Redesigning a Nanobody Against Bacterial Arsenate Reductase, One Mutant at a Time

The target was arsenate reductase from bacteria, and the binder was a nanobody, numbered here sequentially along the chain.

Target sequence: MVTVYEKRTCTTCRQLSALLAERGVDAERVEYHVEGLREDELRELLRKAGLRPSQALRMREDGAGELAAAGDEEAIVAAMVARPELLQRPIVVNGDRAVLARPVERVLEIL

Starting nanobody: QVQLVESGGGLVQPGRSLRLSCAASGYPFEFQIFAWYRQAPGKQRELVASIDPRGSPFYADSVKGRFTISRDNGKNTVYLQMNSLKPEDTAVYYCNVDSDDYWGQGTQVTVSS

Predicted starting complex, target first:
């Protein structure tokens, strides 16, 4: 069973759900934009995925480009905690491994 | 706004190489995920390769070991090095920016046998 950090209305998240179902993979789903993210949870997620905060920004969100350009990774962590929608999705966790599943086929790297 | 321009396609014999380029403009390039897709006549568009801001690549099984995706943030350009080309690689190749779903116009690759 994997954990999926997602937003249900996101097209990529729906595509990932279809791929996991096709592969018979059970998933616990976390709607982090509603439930929020603690800072320690966010740092652990990014560590498992091997991503710096700036590399996990959802660039479509207002202000994300400016955050990235400023080059202050700690400020980006704080911004993501305050506005969880800044975190790009879906992120899949399988034990000690995680991946930003964009494209969704990247999930295969950790199954 | 955002423009993606592919180049480097052509007609080659099996076993030869081509390098595709995708020049991006109007975009904060270094923070984007880029991908190459291809579409053969009568088939659905399929993922070939992607590259994230870390420079970490992902490849479709059909091209692993033969194709290499790379990025040059200084030139705002993504590359696809295609070695050991096969007739089944014949397609229009499209560059894509995942975060905004922007596509280039495509470049034709034909591998004749």
């Amino acid at each position: 069973m994997v954990t999926v950090y997602e937003k249900r209305t996101c097209t990529t998240c729906r595509q990932l759900s279809a791929l996991l179902a096709e592969r018979g993979v059970d998933a616990e789903r976390v709607e982090y934009h509603v439930e929020g993210l603690r800072e320690d949870e966010l740092r652990e997620l990014l560590r498992k995925a091997g991503l710096r905060p700036s590399q996990a920004l959802r660039m479509r969100e207002d202000g994300a480009g400016e955050l990235a350009a400023a080059g202050d990774e700690e400020a980006i962590v704080a911004a993501m905690v305050a506005r969880p929608e800044l975190l790009q999705r879906p992120i899949v966790v399988n034990g000690d491994r995680a991946v930003l599943a964009r494209p969704v086929e990247r999930v295969l790297e950790i199954l | 706004q955002v423009q993606l321009v592919e180049s480097g396609g052509g007609l080659v014999q099996p076993g030869r190489s081509l390098r595709l380029s995708c020049a991006a403009s109007g975009y904060p390039f270094e923070f984007q995920i880029f991908a190459w897709y291809r579409q053969a006549p009568g088939k659905q568009r399929e993922l070939v390769a992607s590259i994230d801001p870390r420079g970490s690549p992902f490849y479709a099984d059909s091209v692993k070991g033969r194709f290499t995706i790379s990025r040059d943030n200084g030139k705002n350009t993504v590359y696809l090095q295609m070695n050991s080309l096969k007739p089944e690689d014949t397609a229009v190749y499209y560059c894509n920016v995942d975060s905004d779903d922007y596509w280039g116009q495509g470049t034709q690759v034909t591998v004749s046998s």

Every structure and every binding effect described here was computed from models, and none has been tested at the bench.

The first mutant carried two swaps, Pro57 to Leu in CDR2 and Asp98 to Pro in CDR3. Its predicted binding strength was far lower than the incumbent's, so the starting design stayed. Pro57 had made a backbone hydrogen bond to the target's Arg106, and Leu57 kept only faint contact there. Pro98 gave up a salt bridge with the target's Arg102 but still packed on it. The lost hydrogen bond may have mattered, though the pair can't be separated.

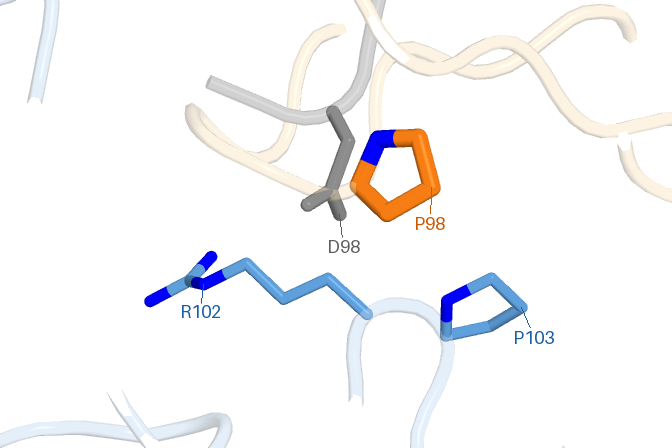
Close-up of Asp98 to Pro, with the old side chain gray, the new one orange and the target's Arg102 and Pro103 blue. Each close-up shows one of several predicted models, with close polar atoms joined by dashes; the discussion ignores those that don't recur across predictions.

Next came Pro28 to Gly in CDR1 with Asp52 to Ser in CDR2. Against the target, this mutant was predicted to perform far worse than the incumbent, which stayed in place. Pro28 had packed on the target's Met59, and Gly28 has no side chain to do that. Asp52 had held a salt bridge with the target's Arg106, while Ser52 only grazed it. Losing both contacts probably hurt, in shares we can't assign.

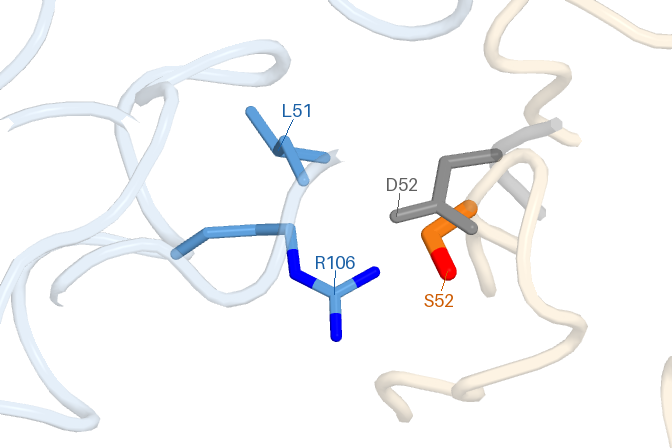
Close-up of Asp52 to Ser, with the target's Leu51 and Arg106.

Then Phe31 to Thr in CDR1 joined Ser50 to Trp in CDR2. On the target, the model called this a probable impairment, and a large one; the incumbent stood. Phe31 had packed on the target's Ser54, Met59 and Ala68, and Ser50 on its Pro103. The mutant could not be placed reliably, so there are no new contacts to read. Thr is much smaller than Phe and Trp much bulkier than Ser, and either change could have upset the fit.

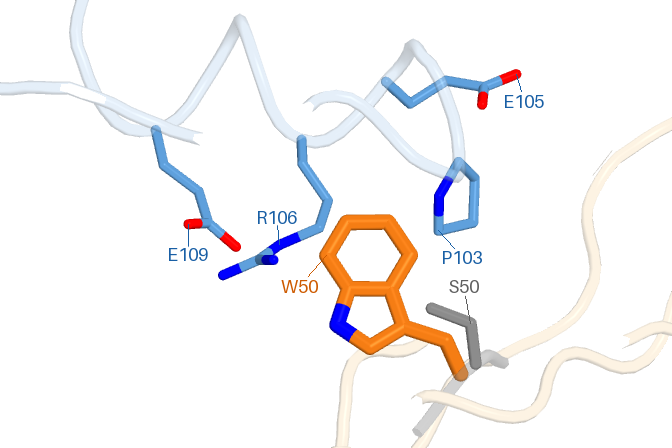
Close-up of Ser50 to Trp, with the target's Pro103, Glu105, Arg106 and Glu109.

The next mutant had a single swap, Asp98 to Ile in CDR3. Its predicted grip on the target neither tightened nor loosened, and the incumbent was kept. The salt bridge with the target's Arg102 went, but Ile98 packed on Arg102 and Pro103 and made a backbone hydrogen bond to Arg102. Those contacts plausibly made up for the lost charge pair.

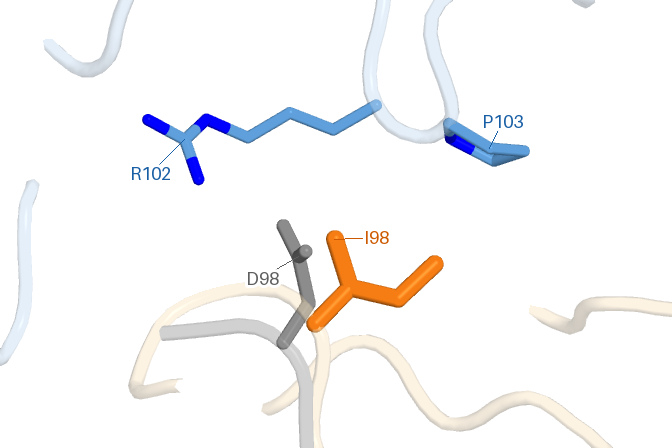
Close-up of Asp98 to Ile, with the target's Arg102 and Pro103.

Two tryptophans followed: Pro28 to Trp in CDR1 and Pro57 to Trp in CDR2. The mutant showed essentially unchanged predicted binding, so it wasn't carried forward. Trp28 kept Met59 and also reached the target's Gly65, Glu66 and Ala69, while Trp57 preserved the backbone hydrogen bond to Arg106. Elsewhere, the binder's Asp98 lost its salt bridge with Arg102. The wider aromatic packing may have been offset by that loss.

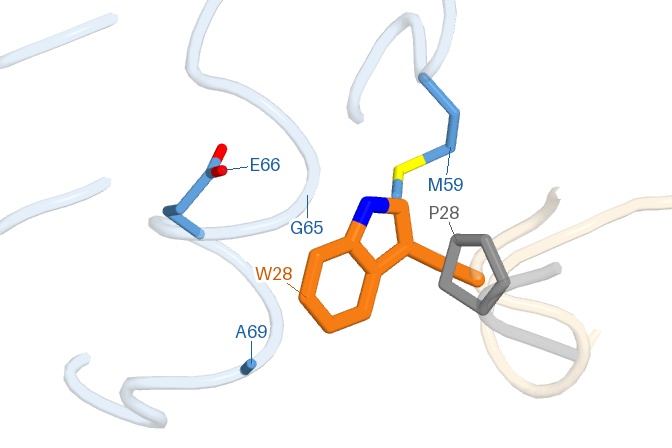
Close-up of Pro28 to Trp, with the target's Met59, Gly65, Glu66 and Ala69.

Asp52 to Tyr in CDR2 was then paired with Asp98 to Ile in CDR3. Predicted binding strength came out far lower than the incumbent's, and the incumbent remained. No trustworthy placement emerged, so the new contacts are unknown. Since Ile98 had been level on its own, suspicion falls on Tyr52, which swapped a small, negatively charged side chain beside the target's Arg106 for a bulky neutral one.

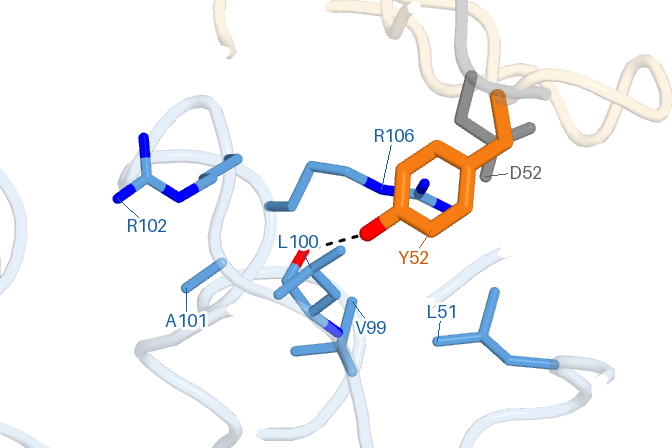
Close-up of Asp52 to Tyr, with the target's Leu51, Val99, Leu100, Ala101, Arg102 and Arg106.

Another double mutant took Ile33 to Thr in CDR1 and Ser56 to Gly in CDR2. Against the target, it was predicted to perform worse than the incumbent, which held its place. Ile33 had packed on the target's Arg102, and Thr33 hardly touched it. Gly56 kept the backbone hydrogen bond to Arg106 but lost the second one that Ser56 had made. Both swaps removed contact, so either may have contributed.

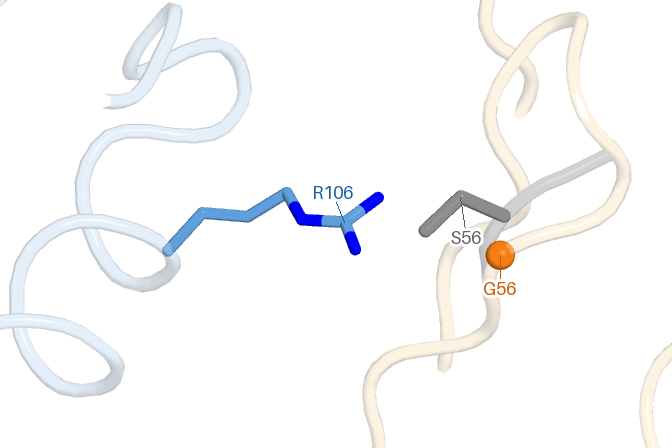
Close-up of Ser56 to Gly, with the target's Arg106.

Pro28 to Val in CDR1 came with Arg54 to Gln in CDR2. On the target, this was a probable impairment by prediction, and the incumbent stayed. Val28 still packed on Met59. Gln54 kept a hydrogen bond to the backbone of the target's Gly50 and gained one to its Gln55, but the binder's Phe31 and Gln32 both lost their packing on Met59. That lost packing may have outweighed the new polar contact.

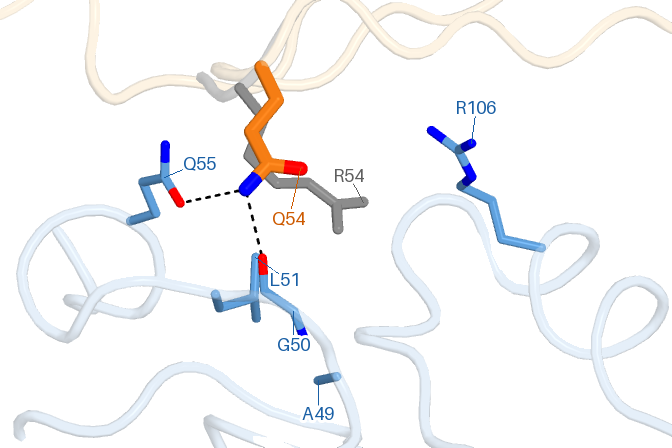
Close-up of Arg54 to Gln, with the target's Ala49, Gly50, Leu51, Gln55 and Arg106.

Two CDR2 swaps came together next, Ser50 to Asp and Phe58 to Trp. The mutant's predicted grip on the target loosened greatly, and the incumbent went on unchanged. Ser50 had packed on the target's Pro103, and Phe58 on its Glu105, Arg106 and Glu109. The model gave no dependable position for the mutant. One swap brought in a negative charge and the other a larger ring, and nothing here tells us which did the harm.

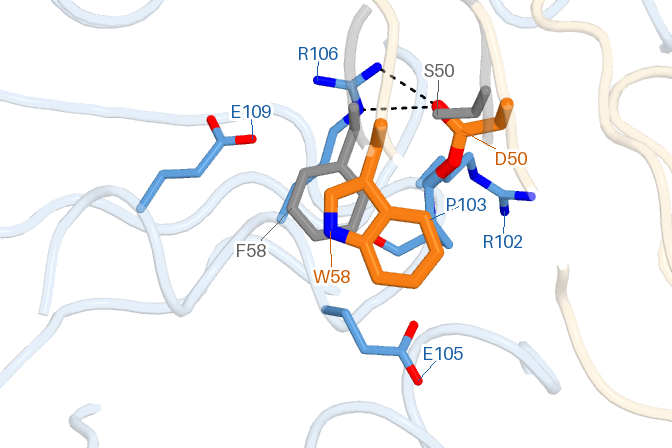
Close-up of Phe58 to Trp and Ser50 to Asp, with the target's Arg102, Pro103, Glu105, Arg106 and Glu109.

Asp98 to Glu in CDR3 was tried alone. The mutant showed about the same predicted binding to the target, so the incumbent was retained. Glu98 kept the negative charge on a longer side chain, yet the modeled salt bridge with Arg102 was gone. As with Ile98, packing on Arg102 and Pro103 and a backbone hydrogen bond to Arg102 took its place, apparently at little cost.

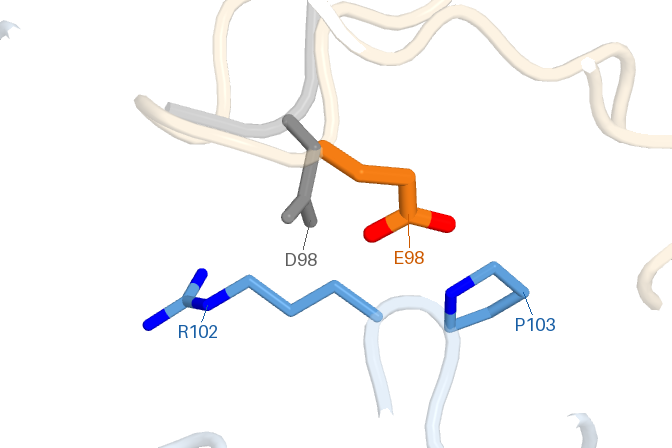
Close-up of Asp98 to Glu, with the target's Arg102 and Pro103.

Then came Ser50 to Asn and Pro57 to Asp, both in CDR2. Predicted binding strength was far lower than the incumbent's, and the mutant was dropped. Asn50 still packed on Pro103 and gained a hydrogen bond to Arg106. Asp57, however, lost the backbone hydrogen bond to Arg106, and the binder's Asp52 and Asp98 both lost their salt bridges. The one new bond probably couldn't cover those losses.

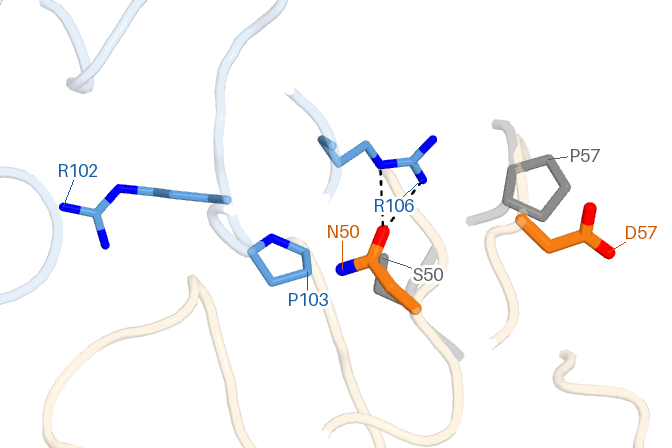
Close-up of Ser50 to Asn and Pro57 to Asp, with the target's Arg102, Pro103 and Arg106.

Pro28 to Phe in CDR1 was combined with Asp52 to Asn in CDR2. Against the target, this mutant was predicted to perform on par with the incumbent, which stayed. Phe28 packed on Met59, Gly65, Glu66 and Ala69, where Pro28 had reached only Met59. Asn52, being neutral, gave up the salt bridge with Arg106. A gain in one loop may have been cancelled by a loss in the other.

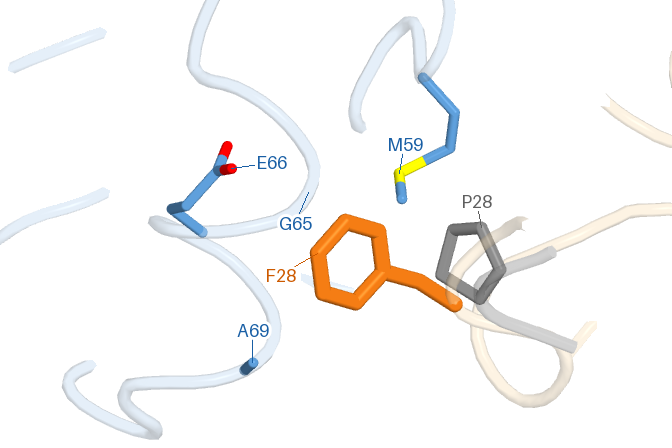
Close-up of Pro28 to Phe, with the target's Met59, Gly65, Glu66 and Ala69.

In CDR2 again, Asp52 to Glu went in with Ser56 to Val. On the target, the prediction was a probable and large impairment, and the incumbent stood. Asp52 had its salt bridge with Arg106, and Ser56 made two hydrogen bonds to the same residue. The mutant's pose was too uncertain to interpret. Val can't hydrogen-bond through its side chain and Glu is longer than Asp, so either is a candidate.

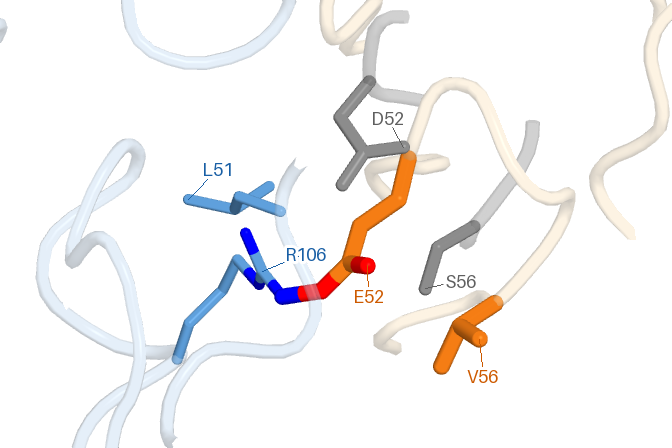
Close-up of Asp52 to Glu and Ser56 to Val, with the target's Leu51 and Arg106.

Phe58 to Arg in CDR2 was a lone swap. The mutant's predicted grip loosened greatly, and the incumbent was kept. Phe58 had packed on the target's Glu105, Arg106 and Glu109. No reliable pose was found for Arg58, but it replaced an aromatic ring with a flexible positive charge in a spot that includes the target's own Arg106, which is a plausible reason for the loss.

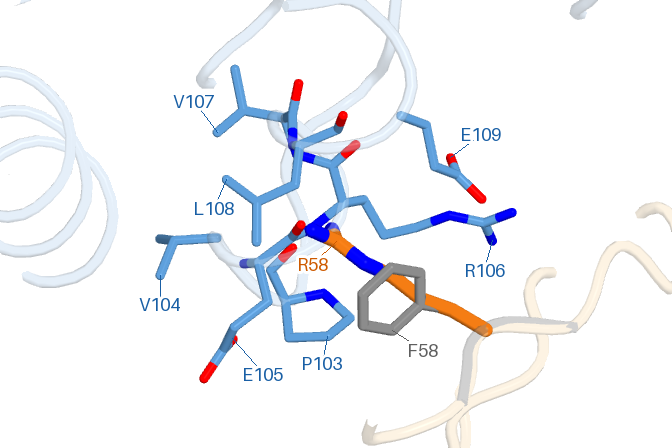
Close-up of Phe58 to Arg, the mutant laid onto the earlier design's pose, with the target's Pro103, Val104, Glu105, Arg106, Val107, Leu108 and Glu109.

Phe31 to Asp in CDR1 was also tested alone. The mutant showed much reduced predicted binding, and the incumbent remained. Asp31 formed a salt bridge with the target's Arg52 and packed on Ser54 and Gln55, but it lost Phe31's packing on Met59 and Ala68. The new charge pair apparently didn't repay the lost greasy contact.

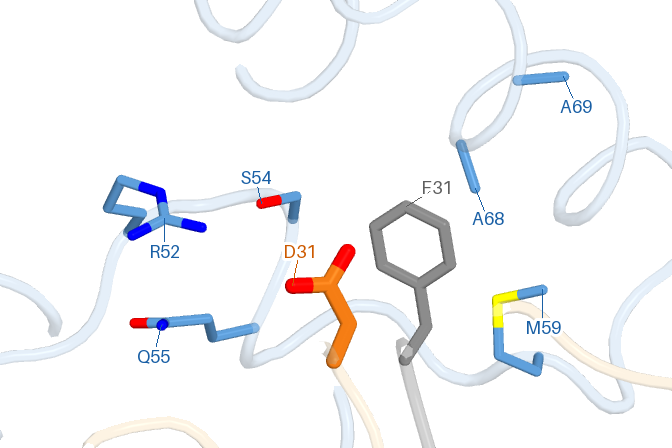
Close-up of Phe31 to Asp, with the target's Arg52, Ser54, Gln55, Met59, Ala68 and Ala69.

Pro28 to Phe returned, this time by itself. Predicted binding strength was higher than the incumbent's, so this mutant became the new incumbent. Phe28 again packed on Met59, Gly65, Glu66 and Ala69, and the binder's Phe31 gained contact with Ala69. The binder's Asp100 lost its salt bridge with Arg60, but the larger aromatic surface probably more than compensated.

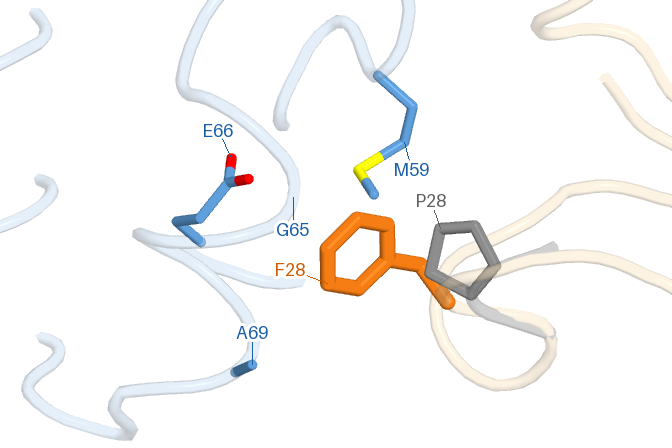
Close-up of Pro28 to Phe, with the target's Met59, Gly65, Glu66 and Ala69.

On top of Phe28 came two CDR2 swaps, Asp52 to Asn and Arg54 to Ala. Against the target, the mutant was predicted to perform better than the incumbent, and it took over. Asn52 lost the salt bridge with Arg106. Ala54 lost hydrogen bonds to the backbone of Ala49 and Gly50, but it also removed a positive charge sitting near Arg106. Relief of that repulsion may have helped, though the two swaps weren't separated.

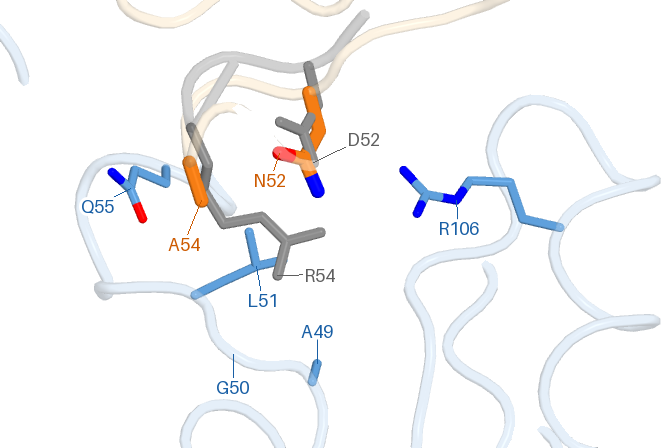
Close-up of Arg54 to Ala and Asp52 to Asn, with the target's Ala49, Gly50, Leu51, Gln55 and Arg106.

To that design were added Gln32 to Arg in CDR1 and Phe58 to Tyr in CDR2. On the target, this was a probable improvement by prediction, and the mutant became the incumbent. Arg32 packed on Met59, as Gln32 had. Tyr58 kept Phe58's packing on Glu105, Arg106 and Glu109 and added a hydrogen bond to the backbone of Glu105. That bond may explain the gain, but Arg32 could have shared in it.

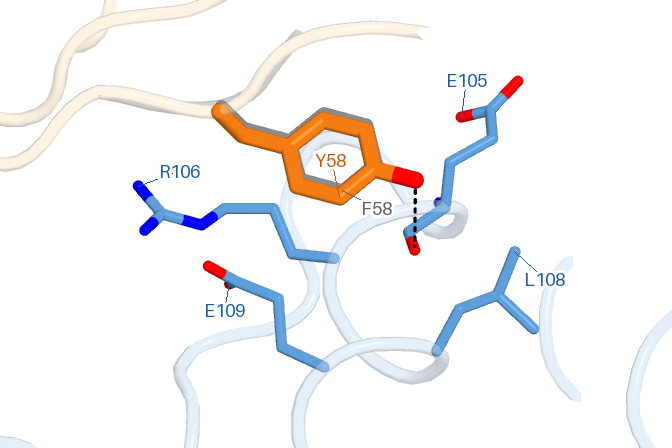
Close-up of Phe58 to Tyr, with the target's Glu105, Arg106, Leu108 and Glu109.

That mutant was the best of the series, predicted to bind far better than the starting design. It carried Phe28, Arg32, Asn52, Ala54 and Tyr58.

Best design: QVQLVESGGGLVQPGRSLRLSCAASGYFFEFRIFAWYRQAPGKQRELVASINPAGSPYYADSVKGRFTISRDNGKNTVYLQMNSLKPEDTAVYYCNVDSDDYWGQGTQVTVSS

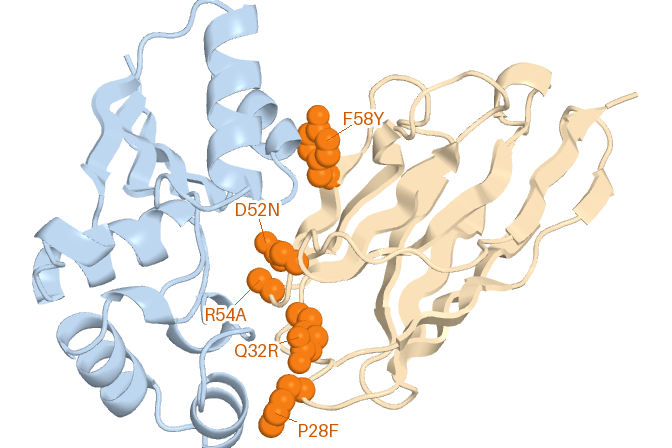
The whole complex of the best design, with the target pale blue, the binder pale orange, and the side chains that differ from the start shown as orange spheres.

So what does this target want from a binder? The predictions favor a large aromatic side chain at position 28, lying over Met59, Gly65, Glu66 and Ala69. Phe earned its gain alone; Trp was level beside another swap. Position 31 should stay Phe, since Asp alone cost a great deal. Position 58 also favors an aromatic, with Tyr the best candidate, though it arrived with Arg32; Arg failed there alone, and Trp failed in a pair. Around the target's Arg106, the predictions favor keeping the backbone hydrogen bond from position 57: Trp preserved it, while Leu and Asp lost it in pairs that fell far behind. Asn52 with Ala54 looked good together, but their shares are unknown, and Ser, Tyr and Glu at 52 all sat in failing pairs. Ser50 and Ser56 are best left alone for now, as every pair that changed either one did worse. Position 98 is more forgiving, because Ile and Glu were each level with Asp. Above all, avoid trading greasy or aromatic contact at 31 or 58 for a charge.